# Mutating a minibinder against a bacterial helix-turn-helix domain protein

Target: MNRIKEVLKQQGRTQTWLAEQVGKSYVVVTNYCNNNAQPSIPVLRQIAKILDVDVRELLVPTKP

Starting binder, 90 residues: MFDFEEQFKKAKKLAAKIFKKYHAKYELKISEEEAENYADLFAAAALAIRSGEDADEVIKEATQALAKGEFAEDILEIFRAFMEEVKKEQ

Predicted complex (target, then binder):
Amino acid sequence: MNRIKEVLKQQGRTQTWLAEQVGKSYVVVTNYCNNNAQPSIPVLRQIAKILDVDVRELLVPTKP
Amino acid sequence: MFDFEEQFKKAKKLAAKIFKKYHAKYELKISEEEAENYADLFAAAALAIRSGEDADEVIKEATQALAKGEFAEDILEIFRAFMEEVKKEQ
């Protein structure tokens, strides 16, 4: 589970903008945002850099 | 200048229209969040093809994601209807 859509919403940015920034298909990025698929670790770190957040903010915590 | 945001919004409106038609037909029990996620994916597929991505690959990838859901057969039928409408508007 990732929090990419939530972080985009908090920043007032769109999924289409993110797709352009990361250089990936609109379908691929929408599937990340919908949690239908997960980016690889390198791609997730790239997304974190684009969004100017720690990569941990893009992940659902596993510890209570 | 090509406006990806405006094209995405137009495609989402069409997806919502198609979902409303098929909701009455199939009595789908999906949440507002699920409906929005489907509409985003439909719109993303339309935009991807319009931007020059290979249509067969776009449809394949969208179909794979849609096939995982609880109402997969109905959602895929709606997606196919949506894509037909996108073609008519081009």

The site on the target includes helical residues Lys5, Thr16, Glu20, Tyr26, Val27, Thr30 and Asn34, and loop residues Thr14, Ser25 and Asn36. Nothing here is measured in a lab: structures are predicted, and each outcome is computed from the modelled interface.

Every round mutates the binder's parent sequence, the best design so far.

## Proline in place of Phe4, aspartate in place of Glu5

Q: In helix 1, Phe4 rests on target Glu20 and Tyr26, while Glu5 hydrogen-bonds to target Thr14 and Thr16. Are these mutations harmful or helpful?

A: Helpful, by prediction, and this becomes the parent sequence. Pro4 only grazes the target, while Asp5 keeps both bonds. Binder Asp40 and Glu53 gain hydrogen bonds to target Gln15 and the Tyr26 backbone, so the binder may be seated better.

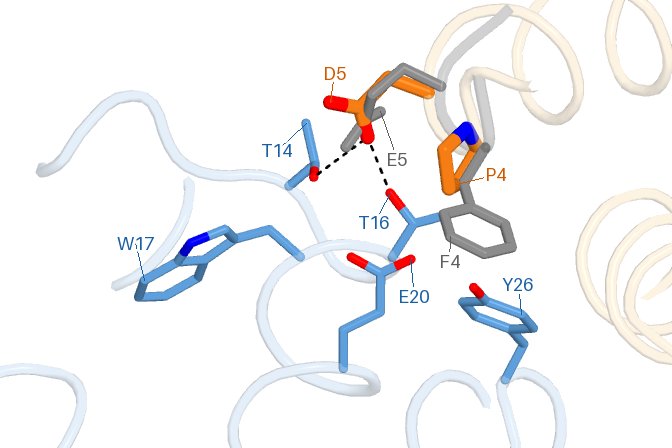
Pro4 and Asp5 near target Thr14, Thr16 and Tyr26, with old side chains gray, new ones orange and target residues blue. The close-ups each come from a single predicted structure, whose polar contacts are dashed; a bond that most other predictions lack is treated as absent in the text.

## Isoleucine in place of Phe8, lysine in place of Leu41

Q: Phe8 (helix 1) meets target Thr16, and Leu41 (helix 2) covers target Thr30. Does this pair hurt binding?

A: Yes, predicted binding suffers badly. No reliable complex emerges. Burying lysine's charge may be costly, though isoleucine could also contribute.

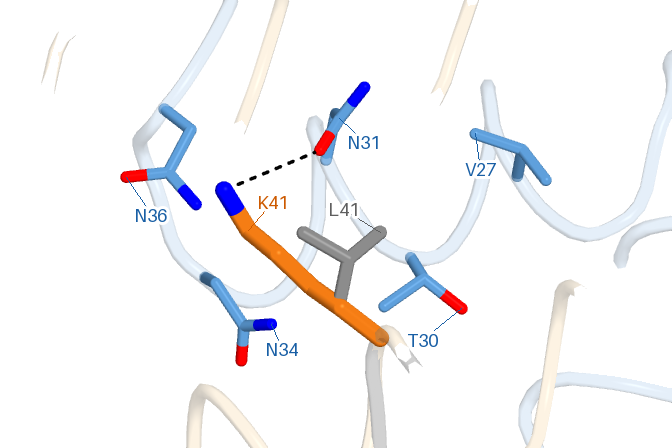
Lys41 near target Thr30 and Asn34.

## Glutamate in place of Asp5, histidine in place of Phe8, valine in place of Ala45

Q: Asp5 bonds to target Thr14 and Thr16, Phe8 meets Thr16, and Ala45 (helix 2) scarcely reaches target Val27. Is this variant a stronger binder?

A: Yes, it is predicted stronger and becomes the parent sequence. Glu5 bonds to Thr14 and lies against Thr16, which His8 only brushes. Val45 and binder Val58 now meet Val27. That nonpolar packing plausibly outweighs binder Asp40 losing its bonds to target Lys5 and Gln15, although no mutation is tested alone.

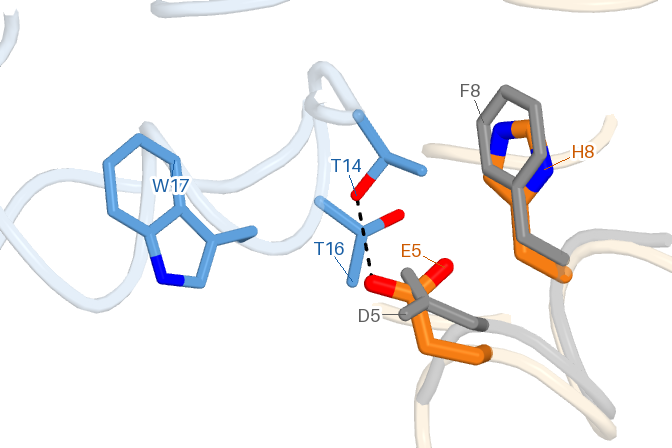
Glu5 and His8 near target Thr14 and Thr16.

## Serine in place of Asp40, isoleucine in place of Val45, glutamate in place of Ser51

Q: In helix 2, Asp40 skims target Lys5, Gln15 and Thr30, Val45 presses on Val27, and Ser51 brushes Tyr26. Are these mutations likely to reinforce the interaction?

A: No, they likely undermine it severely. The binder has no dependable placement. Isoleucine may overfill the space beside Val27, but the cause is unresolved.

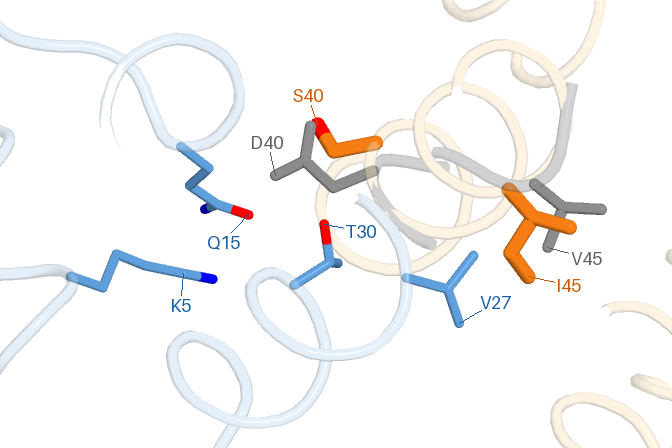
Ser40 and Ile45, overlaid on the parent's pose, near target Lys5 and Val27.

## Glutamate in place of Ala44, isoleucine in place of Ser51, threonine in place of Glu53

Q: Ala44 (helix 2) nestles against target Tyr26, Val27 and Thr30, and Ser51 brushes Tyr26. Loop residue Glu53 hydrogen-bonds to target Ser25 and the Tyr26 backbone. Weaker or stronger with these mutations?

A: Far weaker, in the model, with no trustworthy pose. Glutamate probably cannot fit alanine's niche, and threonine may be too short for Glu53's bonds.

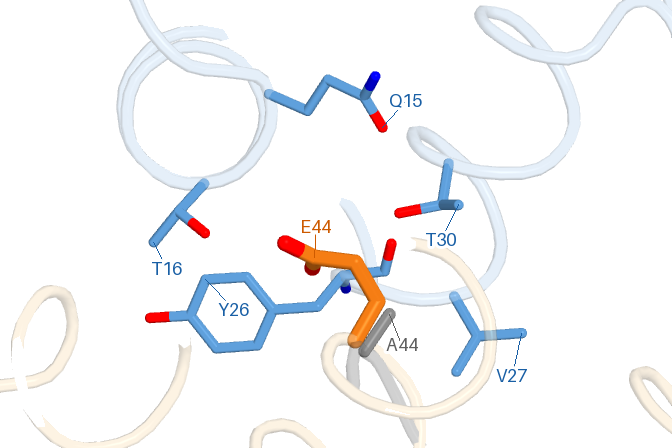
Glu44, overlaid on the parent's pose, near target Tyr26, Val27 and Thr30.

## Leucine in place of Ile30, leucine in place of Ala81

Q: Neither binder Ile30 (loop) nor Ala81 (helix 4) touches the target consistently. Are these mutations harmful or helpful?

A: Neither; the prediction is roughly neutral, and the parent sequence stays. Both leucines also lack steady target contacts, which probably explains the tolerance.

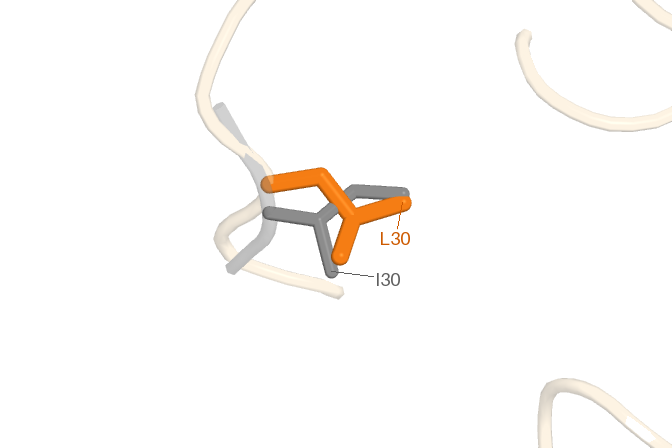
Binder Leu30, with no target residue close enough to draw.

## Serine in place of Leu41, histidine in place of Ser51, leucine in place of Glu61

Q: Leu41 covers target Thr30, Ser51 brushes Tyr26, and Glu61 (helix 3) leans on Val27. Do these mutations hurt binding?

A: Yes, modelled binding falls. Ser41 hydrogen-bonds to target Asn34 and His51 meets Tyr26, but Leu61 hardly reaches Val27. Even with further hydrogen bonds elsewhere, the gains apparently cannot repay lost packing on Thr30 and Val27.

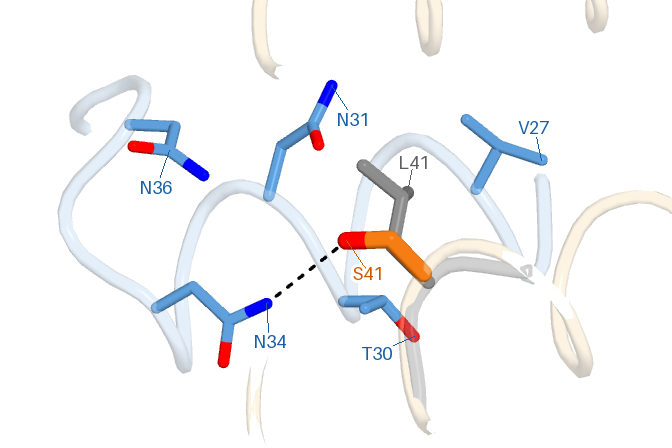
Ser41 near target Thr30 and Asn34.

## Asparagine in place of Glu5, threonine in place of Asn37, valine in place of Ala44

Q: Glu5 bonds to target Thr14, Asn37 (helix 2) hydrogen-bonds to target Lys5 and Asn34, and Ala44 fits against Tyr26, Val27 and Thr30. Is this variant a stronger binder?

A: No, it is predicted much weaker. No convincing complex forms. Valine may crowd the niche at 44, while the other mutations may disrupt polar anchors.

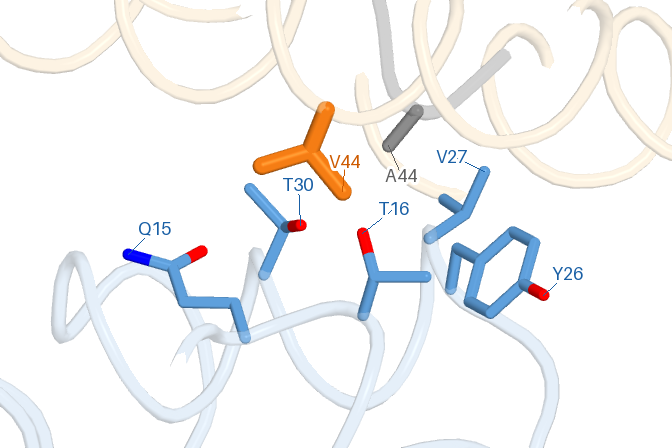
Val44 near target Tyr26, Val27 and Thr30.

## Tryptophan in place of Asp40, tyrosine in place of Ala62

Q: Asp40 skims target Lys5, Gln15 and Thr30, and Ala62 (helix 3) grazes Val27. Is this pair likely to reinforce the interaction?

A: No, it likely undermines it greatly. The pose becomes uncertain, perhaps because there is no room for one or both large rings.

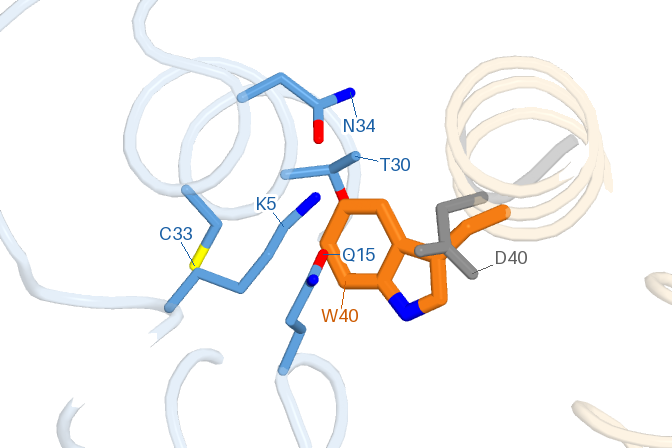
Trp40, overlaid on the parent's pose, near target Lys5, Gln15 and Thr30.

## Alanine in place of Glu5, phenylalanine in place of Leu47, valine in place of Ala65

Q: Glu5 bonds to target Thr14, Leu47 (helix 2) spans Thr16 and Tyr26, and Ala65 (helix 3) meets Asn36. Weaker or stronger with these mutations?

A: Much weaker, as computed. Phe47 and Val65 keep the same partners, and binder Asp40 regains a salt bridge to target Lys5. Ala5 loses steady contact, making the missing Thr14 bond a plausible cause.

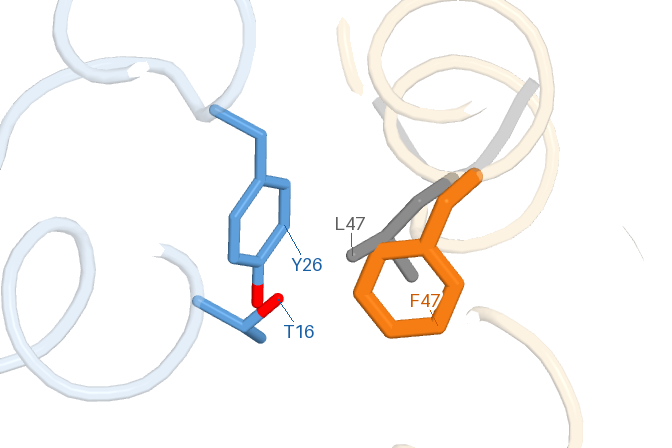
Phe47 near target Thr16 and Tyr26.

## Alanine in place of Glu5, threonine in place of Leu47, isoleucine in place of Glu53

Q: Glu5 bonds to target Thr14, Leu47 spans Thr16 and Tyr26, and Glu53 bonds to Ser25 and Tyr26. Are these mutations harmful or helpful?

A: Very harmful, the model predicts. Ala5 and Ile53 make none of those bonds, and Thr47 keeps only Tyr26. Binder Val45, Ala48 and Ala65 also lose their packing, suggesting a broadly loosened interface despite gains at Pro4 and Asp40.

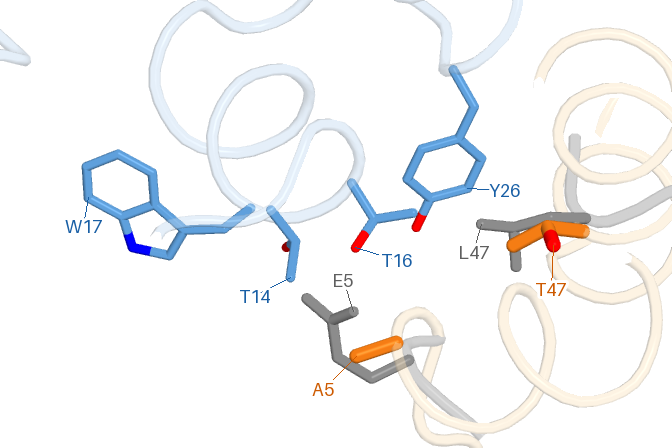
Ala5 and Thr47 near target Thr14, Thr16 and Tyr26.

## Phenylalanine in place of His8, arginine in place of Leu47, asparagine in place of Glu61

Q: His8 brushes target Thr16, Leu47 spans Thr16 and Tyr26, and Glu61 leans on Val27. Do these mutations hurt binding?

A: Yes, expected binding drops sharply, leaving no credible pose. Phe8 is present in earlier docked designs, so suspicion falls more on arginine's charge in a packed position, or the shorter Asn61.

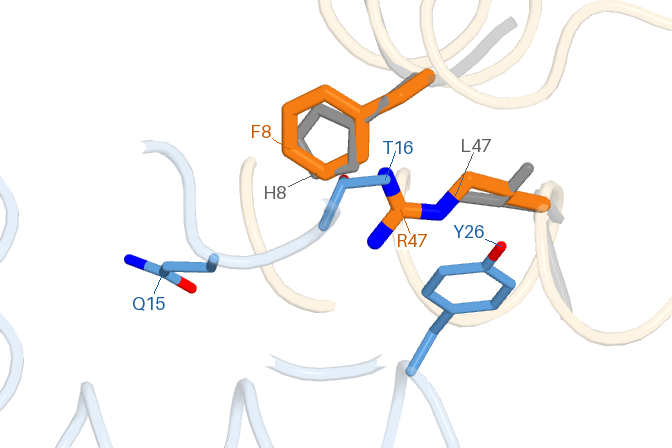
Arg47 and Phe8, overlaid on the parent's pose, near target Thr16 and Tyr26.

## Phenylalanine in place of Pro4, phenylalanine in place of His8, isoleucine in place of Leu66

Q: Pro4 grazes target Thr16, Glu20 and Tyr26, His8 brushes Thr16, and Leu66 (helix 3) has no steady target contact. Is this variant a stronger binder?

A: No, it is predicted weaker. Both rings recover their original packing, Glu5 trades packing on Thr16 for a hydrogen bond, Asp40 pairs with target Lys5, and Ile66 stays off the interface. These contacts do not explain the decline.

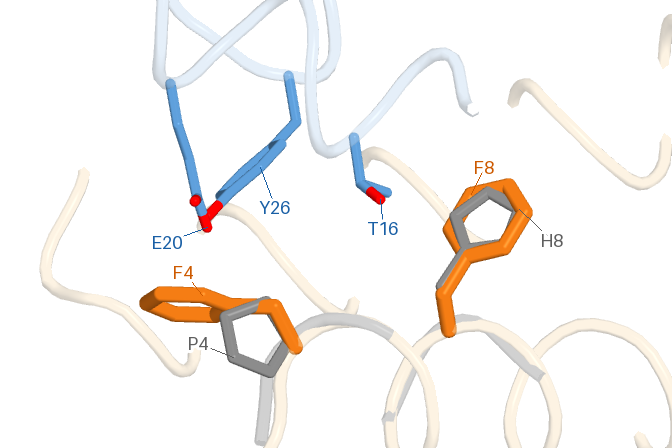
Phe4 and Phe8 near target Thr16, Glu20 and Tyr26.

## Glutamine in place of Glu5, threonine in place of Glu53, serine in place of Glu61

Q: These glutamates engage target Thr14 and Thr16, Ser25 and Tyr26, and Val27, respectively. Are the mutations likely to reinforce the interaction?

A: No, they likely undermine it heavily. The model cannot place the binder reliably. Losing three negative charges, and reach at two positions, could weaken several contacts together.

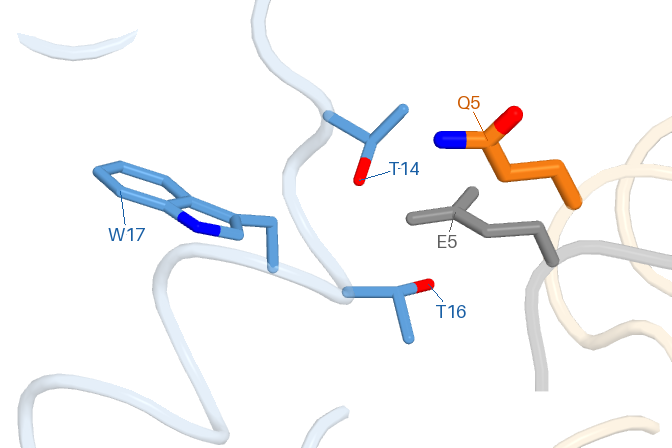
Gln5 near target Thr14 and Thr16.

## Lysine in place of Ala44, aspartate in place of Glu53, tyrosine in place of Glu61

Q: Ala44 fits against target Tyr26, Val27 and Thr30, Glu53 bonds to Ser25 and Tyr26, and Glu61 leans on Val27. Weaker or stronger with these mutations?

A: Far weaker, by prediction, with no settled complex. Every larger residue tried at 44 accompanies this result, suggesting crowding, though always alongside other mutations.

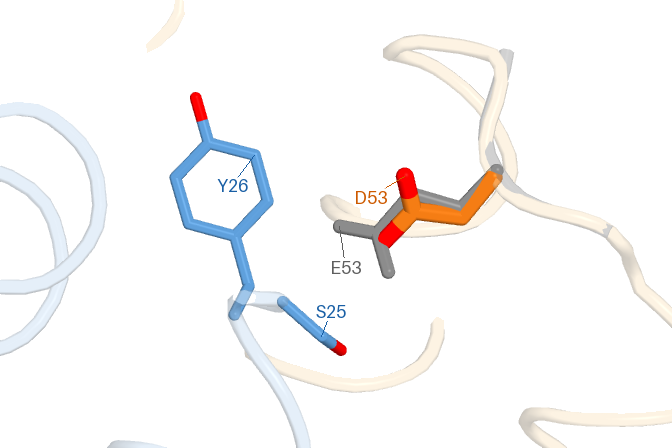
Asp53, overlaid on the parent's pose, near target Ser25 and Tyr26.

## Leucine in place of Pro4, leucine in place of Asp40, threonine in place of Ala65

Q: Pro4 grazes target Thr16, Glu20 and Tyr26, Asp40 skims Lys5, Gln15 and Thr30, and Ala65 meets Asn36. Are these mutations harmful or helpful?

A: Very harmful, in the model. Leu4 presses on all three of Pro4's neighbors, Leu40 remains in light contact, and Thr65 adds a hydrogen bond to target Asn31. The contacts offer no clear explanation, though leucine at 40 may suit its polar surroundings poorly.

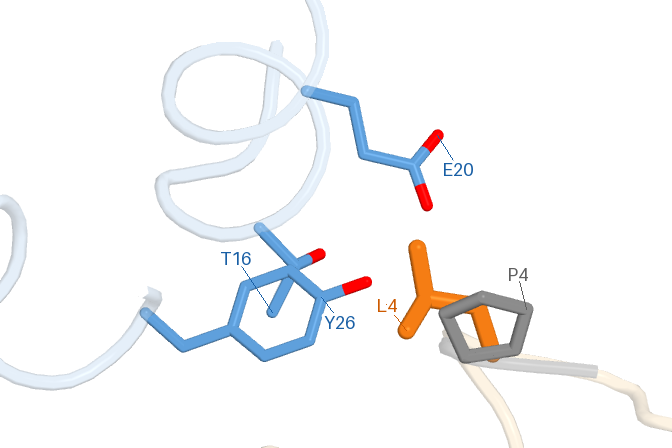
Leu4 near target Thr16, Glu20 and Tyr26.

## What the target wants from a binder

The best design comes from the third round and carries Pro4, His8 and Val45, with Glu5 restored. Its interface is confidently modelled, and it is predicted to bind better than the start.

Final binder: MFDPEEQHKKAKKLAAKIFKKYHAKYELKISEEEAENYADLFAAVALAIRSGEDADEVIKEATQALAKGEFAEDILEIFRAFMEEVKKEQ

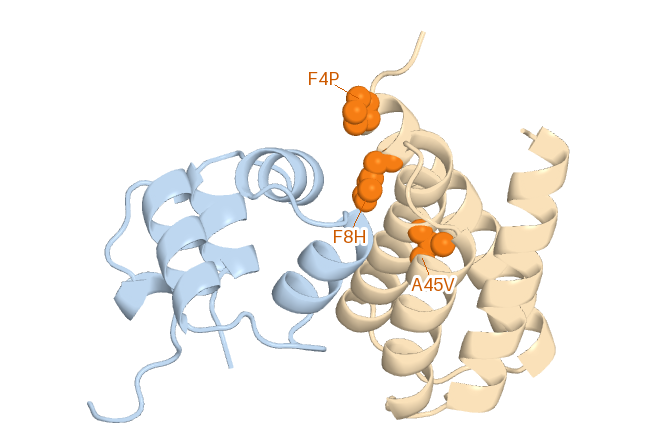
The final complex, with target pale blue, binder pale orange and side chains differing from the start as orange spheres.

The predictions favor a close-fitting nonpolar face on helix 2: Leu41 on target Thr30, small Ala44 and Ala48 against target Tyr26, Val45 on target Val27, and Leu47 across target Thr16 and Tyr26. From helix 3, Val58 and Glu61 add packing on target Val27, and Ala65 meets target Asn36.

Around that face, they favor polar anchors: an acidic residue at 5 for target Thr14, Asn37 for target Lys5 and Asn34, and Glu53 for target Ser25 and the Tyr26 backbone.

They argue against enlarging 44, putting charges at 41 or 47, replacing Asp40 or the anchors, and adding bulk at 4 merely to gain contact. Because mutations come in groups, each position's role remains an inference.